The starting design is an 84-residue, three-helix minibinder that lies with its first helix against LptB, the ATP-binding protein of the lipopolysaccharide export system.

Target sequence: MSDEPNLKKDADPAAEPASATGTITPPPEGKKLMVVDGASKIFGGLVAVNDVSFSIPEKSIVSIIGPNGAGKTTFFNLLTGLYRPTYGTITFGGKDITGTRPDKITSLGMARTFQNIRLFGTMSALENVMVGQHARMKSGLVGSILRPPWQRKEETRVREKAREMLDYVGLRPQIVEEMAINLSYGDQRRVEIARALASEPQLLLLDEPTAGMNPSESENLTQFMRKLRDDLGISILLIEHDMKVVMGVSEYVTVLDHGEKIAEGLPKAVRADPAVVEAYLGKQG

Starting binder: SKEEKEVDELISQLEQIKMQLYEFLIYLMMMGKEDSEIYRLAEKAIKIIFKILEKLKEKGKIDEEVKELLKELVETLKEIKKKQ

A model of the two together, with the target as the first chain:
């Protein structure tokens, strides 16, 4: 089920906000990898995202959280180019990517995972990651199929790199040749992340990556995300449901509710924010 | 042998086409087209390739069953090309 807000007819900035607004404290000054300025998305007059500004510093781990229906999925789709913003602009790596196609945005260095694991289950873990090395693809199927038999040196290099990525994400070497569908849920998630990393992105977008994990697995993934940032210099955007998940890893947290940003700041401040607490209680009646 | 070399070459070509089809599926997912007919056709082509590879590895020869599957694969690839 997608995370879409209760929609209003036509955006009206003077209209009463859907939720009480808490404290907005933007990330500290520094070089920004991504800047979103006043983004809105309207579907047939229904407002899914309303005037959301957001930024991701270079080499940072940041999060967007919010209750179901908060607009997280719509906002995520704006960032990845699946939706064109109705209003506002998006800049990535200094370039205006507003309205840019997803494949072009990917070639600029943005990689993503999906909320539901989307591995090719009949391929091995290794093969899934090998395919990810061409995620910045330039041509359609026709241009690829009629090529001469692939050079063994290139295949060897791609295969060895995929093994390194799988080792890096913590997949045991004994199971890299296993069909992806036969792996545990946690290992499938590791393979999916490795596939996304295989394109060597500047920004990695993780959509509820801890879903279905026990606390130990979640903590291991958290430590791994810090390793990615520190070793590879990657920025990471987490989309998660609640604050507990992001508390130990996120440097800055943005909270959406009903398509609007209602709070932003350091994890401790956001967790304590009365507007955030109220949004998650769901207006119990 | 000559037949064994022919089978090995076909396996190599099919593995390459399979990988290219998966790259195409990733492209389609990036474009938000995972619910499209062209995505399902690419998945079908991949399934046919798996069947062919299984038969070739089991039997070591290109029999009538493999030939029928190859025909079905070519037809599926043509259909993908037409919709692209």
């Amino acid at each position: 089920m997608s995370d879409e807000p209760n929609l209003k007819k036509d955006a009206d900035p003077a209209a009463e906000p859907a939720s009480a607004t808490g404290t907005i404290t933007p990330p500290p000054e520094g070089k920004k990898l991504m800047v979103v300025d006043g983004a809105s998305k309207i579907f047939g007059g229904l407002v899914a995202v309303n005037d959301v500004s957001f930024s991701i510093p270079e080499k940072s781990i940041v999060s967007i959280i919010g209750p179901n229906g908060a607009g997280k999925t719509t906002f995520f789709n704006l960032l990845t180019g699946l939706y064109r913003p109705t209003y506002g602009t998006i800049t990535f790596g200094g370039k205006d990517i507003t309205g840019t196609r997803p494949d072009k945005i990917t070639s600029l260095g943005m990689a993503r995972t999906f909320q539901n694991i989307r591995l090719f289950g009949t391929m091995s873990a290794l093969e899934n990651v090998m395919v990810g090395q061409h995620a910045r693809m330039k041509s359609g199927l026709v241009g690829s199929i009629l090529r001469p038999p692939w050079q063994r040196k290139e295949e060897t290099r791609v295969r060895e790199k995929a093994r390194e990525m799988l080792d890096y994400v913590g997949l045991r070497p004994q199971i890299v040749e296993e069909m992806a569908i036969n792996l545990s849920y946690g290992d499938q998630r590791r393979v999916e992340i490795a596939r996304a990393l295989a394109s060597e992105p500047q920004l990695l977008l993780l959509d509820e990556p801890t879903a279905g994990m026990n606390p130990s697995e979640s903590e291991n993934l958290t430590q791994f995300m810090r390793k990615l940032r520190d070793d590879l210099g990657i920025s990471i955007l987490l989309i998660e449901h609640d604050m507990k998940v992001v508390m130990g890893v996120s440097e800055y947290v943005t909270v959406l509710d009903h398509g609007e940003k209602i709070a932003e700041g350091l994890p401790k401040a956001v967790r304590a924010d009365p507007a955030v607490v109220e949004a998650y209680l769901g207006k119990q009646g | 042998s000559k037949e064994e070399k022919e089978v090995d070459e076909l396996i190599s070509q099919l593995e390459q086409i399979k990988m290219q089809l998966y790259e195409f599926l990733i492209y389609l997912m990036m474009m938000g087209k995972e619910d499209s007919e062209i995505y399902r056709l690419a998945e079908k082509a991949i399934k046919i390739i798996f069947k062919i590879l299984e038969k070739l590895k089991e039997k070591g020869k290109i029999d009538e069953e493999v030939k029928e599957l190859l025909k079905e694969l070519v037809e599926t690839l043509k259909e993908i090309k037409k919709k692209q």

The binder's Met19, Tyr22 and Ile26 cover a nonpolar target patch comprising Phe120, Met123, Met130 and Val131. Residues numbered above 100 always belong to the target. All structures and binding outcomes here are computed predictions, not measurements. Each candidate is compared with the parent sequence, meaning the best design so far.

Binder Glu34, in a loop, forms a salt bridge with target Arg118, while Leu77 in helix 3 grazes Ile145. What do the replacements Glu34→Gln and Leu77→Phe do?

Result: Predicted binding is about the same, so the parent sequence stays. Gln34 still rests against Arg118, and Phe77 has no steady contact. The salt bridge appears dispensable.

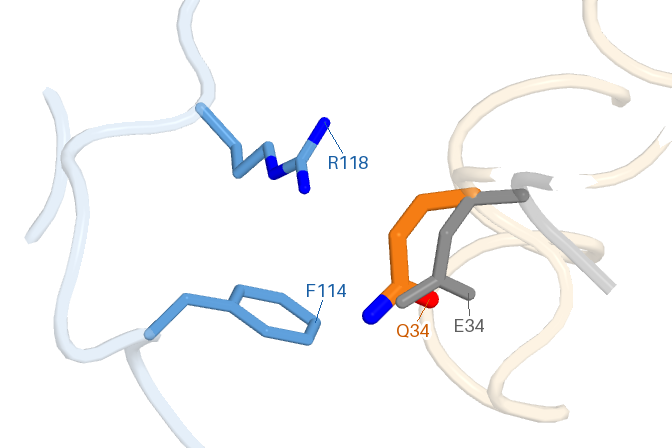
Glu34→Gln near Phe114 and Arg118, with the old side chain gray, the new one orange and target residues blue. In every panel, a dashed line is a polar contact in that particular model; a bond that most other predictions lack is treated as absent in the text.

What if Glu9→Gln, at a binder position without steady target contact, accompanies Glu34→Met at the Arg118 salt bridge?

Result: There is little change in predicted binding, and neither replacement is kept. Met34 lies along Arg118, again suggesting that an uncharged contact can serve.

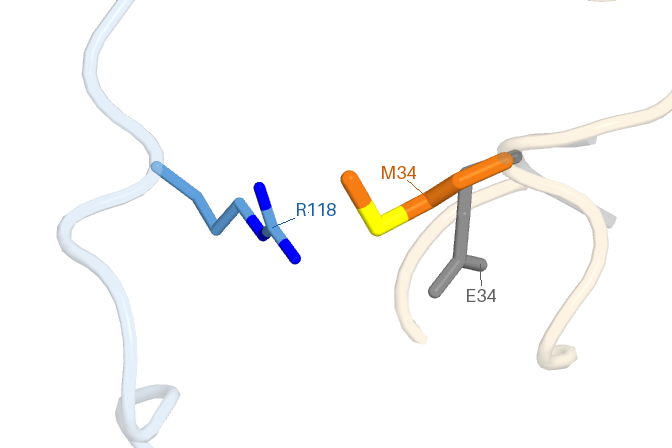
Glu34→Met beside target Arg118.

In helix 1, Gln20 brushes Leu141, Ser144 and Ile145, and Met30 meets Thr106. How does a candidate with Gln20→Asp and Met30→Ile fare?

Result: Predicted binding is stronger, and both replacements carry forward. Ile30 contacts Pro102 as well as Thr106, while Asp20 only skims Leu141 and binder Gln16 loses Pro149. Branched isoleucine may fit more snugly, but the two replacements' effects cannot be separated.

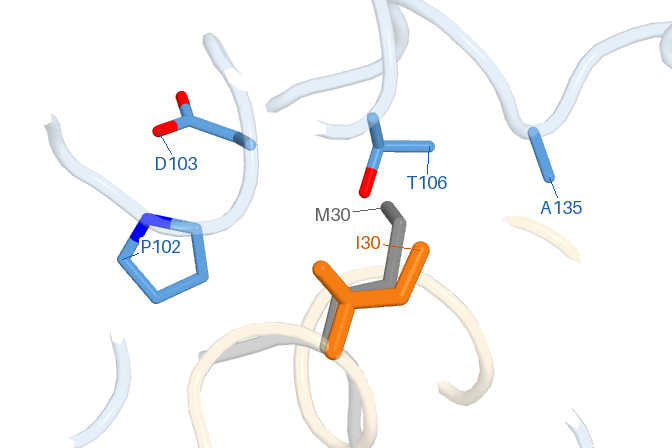
Met30→Ile among target Pro102, Asp103, Thr106 and Ala135.

Met19 in helix 1 sits against Met123, Met130 and Val131. What follows from Met19→Tyr?

Result: This replacement strengthens predicted binding and joins the parent sequence. Tyr19 trades Met123 for Arg136 and Trp150, keeps the other contacts and hydrogen-bonds to the Met130 backbone. Nearby, binder Asp20 gains a salt bridge to Arg136, and Glu23 a hydrogen bond to the Ala135 backbone. Tyrosine probably suits the site by combining a broad ring with a polar tip.

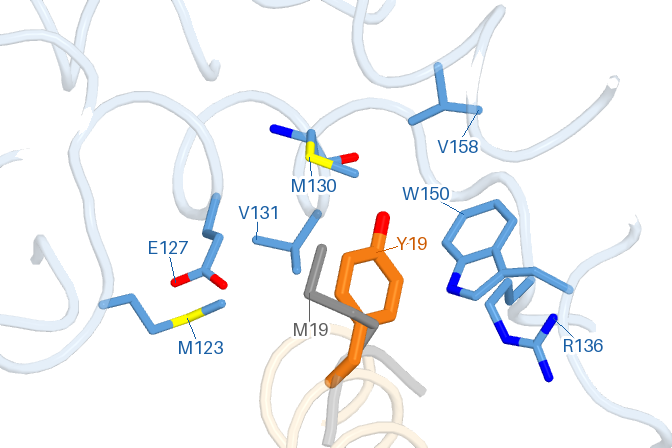
Met19→Tyr with target Met123, Met130, Val131, Arg136 and Trp150.

Binder Ile26 touches Phe120 and Val131, Phe50 in helix 2 touches Thr122, Leu77 now rests on Ile145, and Ile80 in helix 3 has no steady partner. What comes of combining Ile26→Tyr, Phe50→Glu, Leu77→Val and Ile80→Val?

Result: The candidate has stronger predicted binding and becomes the parent sequence. Tyr26 retains both contacts and reaches Gly132 and Arg195. Glu50 and Val77 only graze their partners, and Val80 has none. The ring's wider reach is a plausible cause, though no replacement is tested alone.

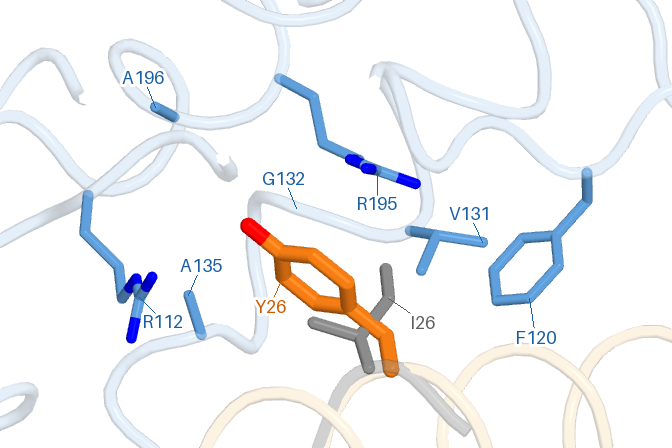
Ile26→Tyr amid target Phe120, Val131, Gly132 and Arg195.

Binder Glu34 still pairs with Arg118, and Lys81 in helix 3 leans on Val142. Do Glu34→Asp and Lys81→Arg make a difference?

Result: Predicted binding holds level, and the parent sequence stands. Asp34 keeps the salt bridge, while Arg81 lightly touches Leu141, Val142 and Gly143. Both replacements preserve charge, which may be why they are tolerated.

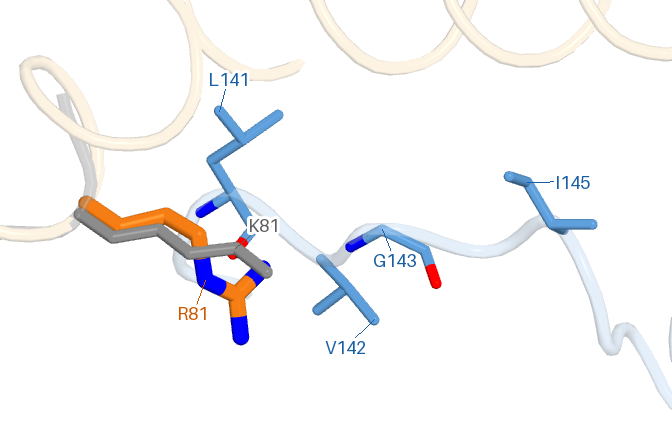
Lys81→Arg near target Leu141, Val142, Gly143 and Ile145.

What happens when Glu34→Leu alone replaces the binder's salt-bridge partner for Arg118?

Result: Predicted binding is far weaker, and the candidate is dropped. Leu34 loses Arg118 and merely brushes Phe120, and new contacts elsewhere do not compensate. Since glutamine and methionine are tolerated, the likely problem is losing touch with Arg118 altogether, more than losing the charge.

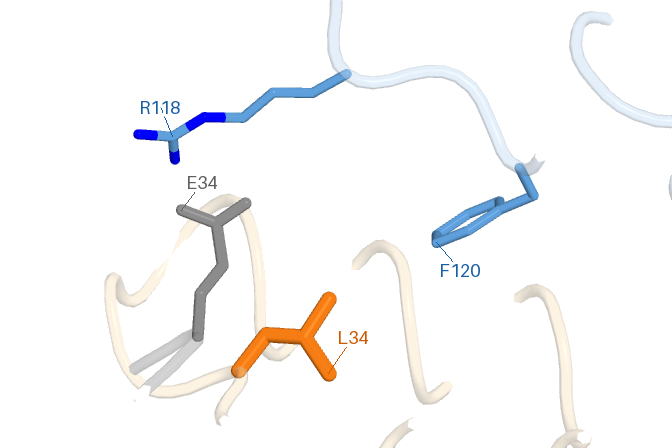
Glu34→Leu with target Arg118 and Phe120.

Binder Asp20 now forms a salt bridge with Arg147, Leu25 contacts Phe120, Glu50 skims Thr122, and the terminal Gln84 meets Leu141. How do Asp20→Ala, Leu25→Phe, Glu50→Trp and Gln84→Ala perform together?

Result: They weaken predicted binding, and none is retained. Ala20 touches Ser144, Phe25 stays on Phe120, Trp50 settles against Thr122, and Ala84 has no steady contact. Shortening residue 84 may contribute, but any of the four could be responsible.

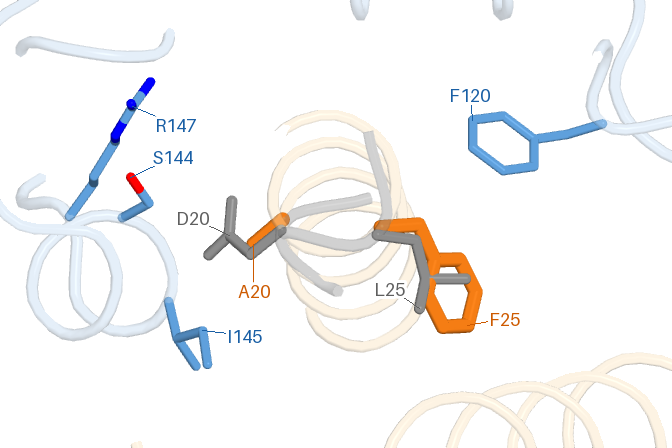
Asp20→Ala and Leu25→Phe with target Phe120, Ser144, Ile145 and Arg147.

Glu34→Asp shortens the binder side chain that lies along Arg118 and pairs with its charge. What does it do by itself?

Result: With predicted binding essentially unchanged, Glu34 stays. Asp34 makes less side-chain contact but preserves the salt bridge, which apparently suffices.

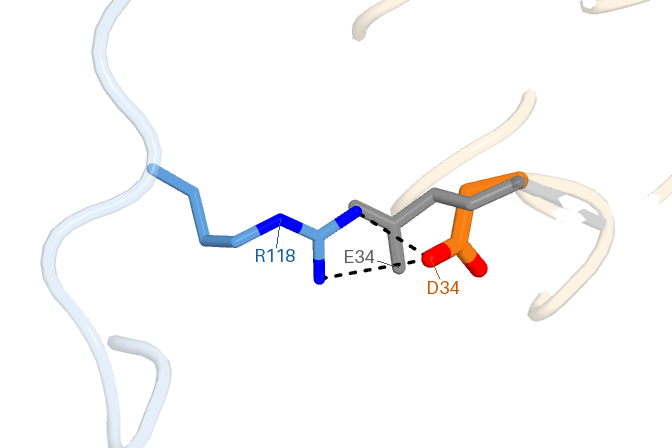
Glu34→Asp next to target Arg118.

Binder Tyr22 nestles against Phe120 and Met123 and hydrogen-bonds to Thr122, while loop residue Gly32 grazes the target's Leu82. What is the effect of Tyr22→Met with Gly32→Ile?

Result: Far weaker predicted binding rules this candidate out. Met22 contacts Met123, Glu127 and Val131 without the hydrogen bond, and both it and binder Tyr26 are off Phe120. Ile32 presses against target Leu82. Disrupting the aromatic cluster is a likely cause, although replacing a flexible glycine could also strain the loop.

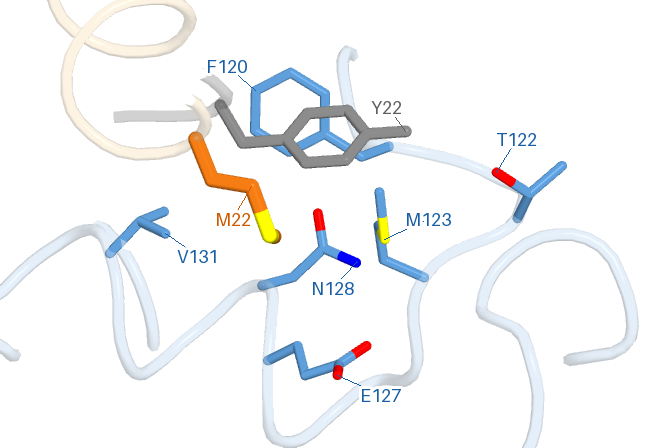
Tyr22→Met among target Phe120, Thr122, Met123, Glu127 and Val131.

Along helix 1, Gln16 now contacts Arg147 and Glu23 contacts Val131. Where do Gln16→Glu and Glu23→Asp lead?

Result: Predicted binding is weaker, so both are discarded. Glu16 stays against Arg147, but Asp23 scarcely reaches Val131 and His134. Aspartate may be too short to cover Val131, though the added charge at 16 could also matter.

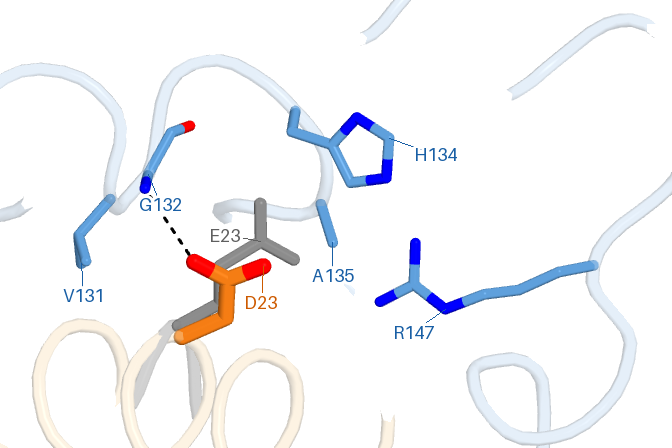
Glu23→Asp near target Val131, Gly132, His134 and Ala135.

How does Glu34→Asn, which puts a short amide at the binder's salt bridge with Arg118, compare?

Result: Predicted binding is similar, leaving the parent sequence in place. Asn34 hydrogen-bonds to Arg118, supporting the idea that several kinds of contact with this arginine will do.

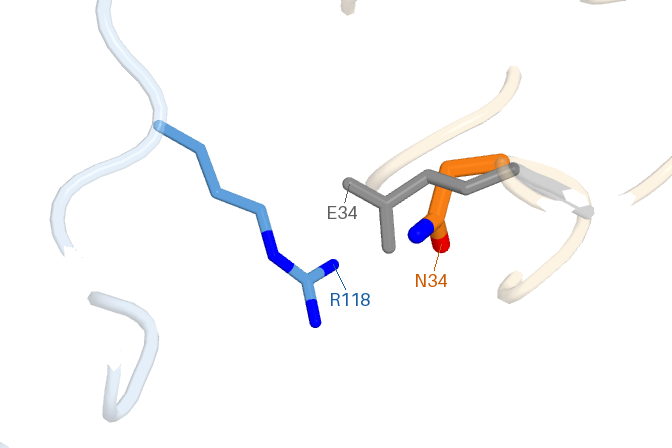
Glu34→Asn alongside target Arg118.

Binder Asp20 pairs with Arg147, and Lys81 rests on Val142. What if Asp20→Lys and Lys81→Glu reverse both charges?

Result: Predicted binding becomes stronger, and both replacements are adopted. Glu81 keeps the Val142 contact, while Lys20 sits near the like-charged Arg147, so these contacts do not explain the gain. Elsewhere, binder Tyr19 meets Trp150 again and Val80 reaches Leu141, which may reflect a small shift in fit.

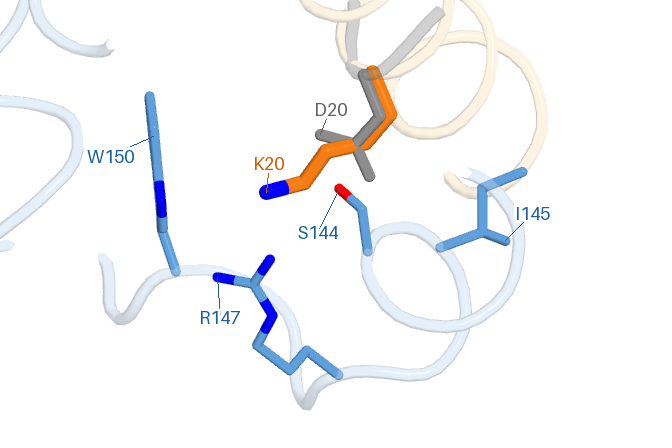
Asp20→Lys with target Ser144, Ile145, Arg147 and Trp150.

Binder Gln84 now touches Gly140 and hydrogen-bonds to the Leu141 backbone. What does Gln84→Met bring?

Result: The replacement gives weaker predicted binding and is set aside. Met84 contacts Met137 instead, and binder Phe24 loses Leu141. Methionine's side chain cannot make the amide's hydrogen bond, which probably matters even though binder Glu81 picks up a bond to that backbone.

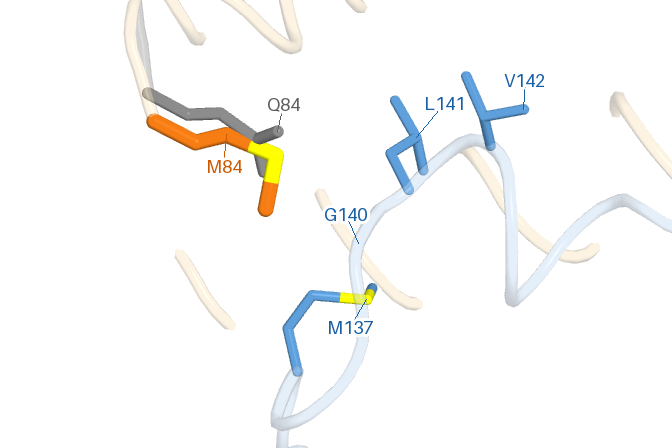
Gln84→Met near target Met137, Gly140, Leu141 and Val142.

Binder Glu23 lies against nonpolar Val131. How does Glu23→Val affect the complex?

Result: Predicted binding hardly moves, and Glu23 remains. Val23 contacts Val131 and His134, and binder Tyr19 gains a hydrogen bond to His134, but Leu21 and Val80 lose Leu141. These changes may cancel, and the charge at 23 seems unnecessary.

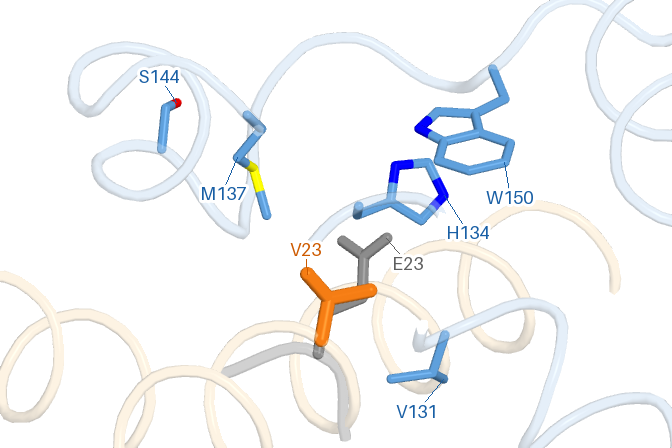
Glu23→Val with target Val131, His134 and Met137.

The best design carries Met19→Tyr, Gln20→Lys, Ile26→Tyr, Met30→Ile, Phe50→Glu, Leu77→Val, Ile80→Val and Lys81→Glu. Its predicted binding is far stronger than the starting design's, and its interface is modelled with confidence.

Final binder: SKEEKEVDELISQLEQIKYKLYEFLYYLMIMGKEDSEIYRLAEKAIKIIEKILEKLKEKGKIDEEVKELLKELVETVKEVEKKQ

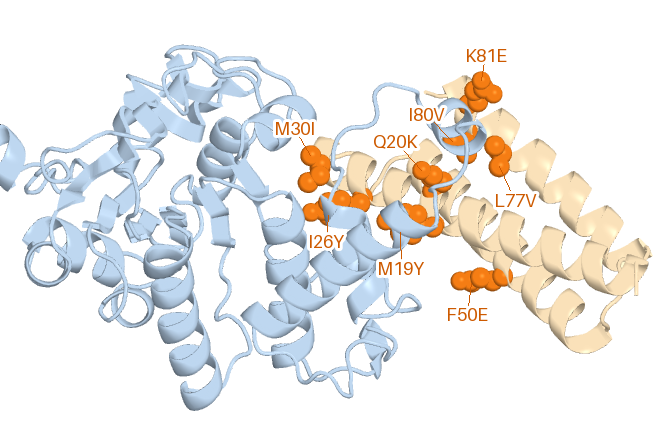
The final complex, with the target pale blue, the binder pale orange and side chains that differ from the start as orange spheres.

Against LptB, the predictions favor an interface carried by helix 1, with tyrosines at binder positions 19, 22 and 26 covering the target's Phe120, Met123, Met130 and Val131. Tyr19 and Tyr22 add hydrogen bonds, although only Tyr19's benefit is shown in isolation. Nonpolar Ile30 against Pro102 belongs to a favored combination, as do Lys20 and Glu81. Position 34 appears to need a side chain that engages Arg118, charged or not, position 23 one that reaches Val131, and position 84 a hydrogen-bonding group such as glutamine's for the Leu141 backbone.

The predictions argue against binder Leu34 and Met84. Less certainly, because other replacements accompany them, they also disfavor losing the ring at 22, placing a bulky residue at Gly32, and trimming Glu23 to aspartate or Gln84 to alanine.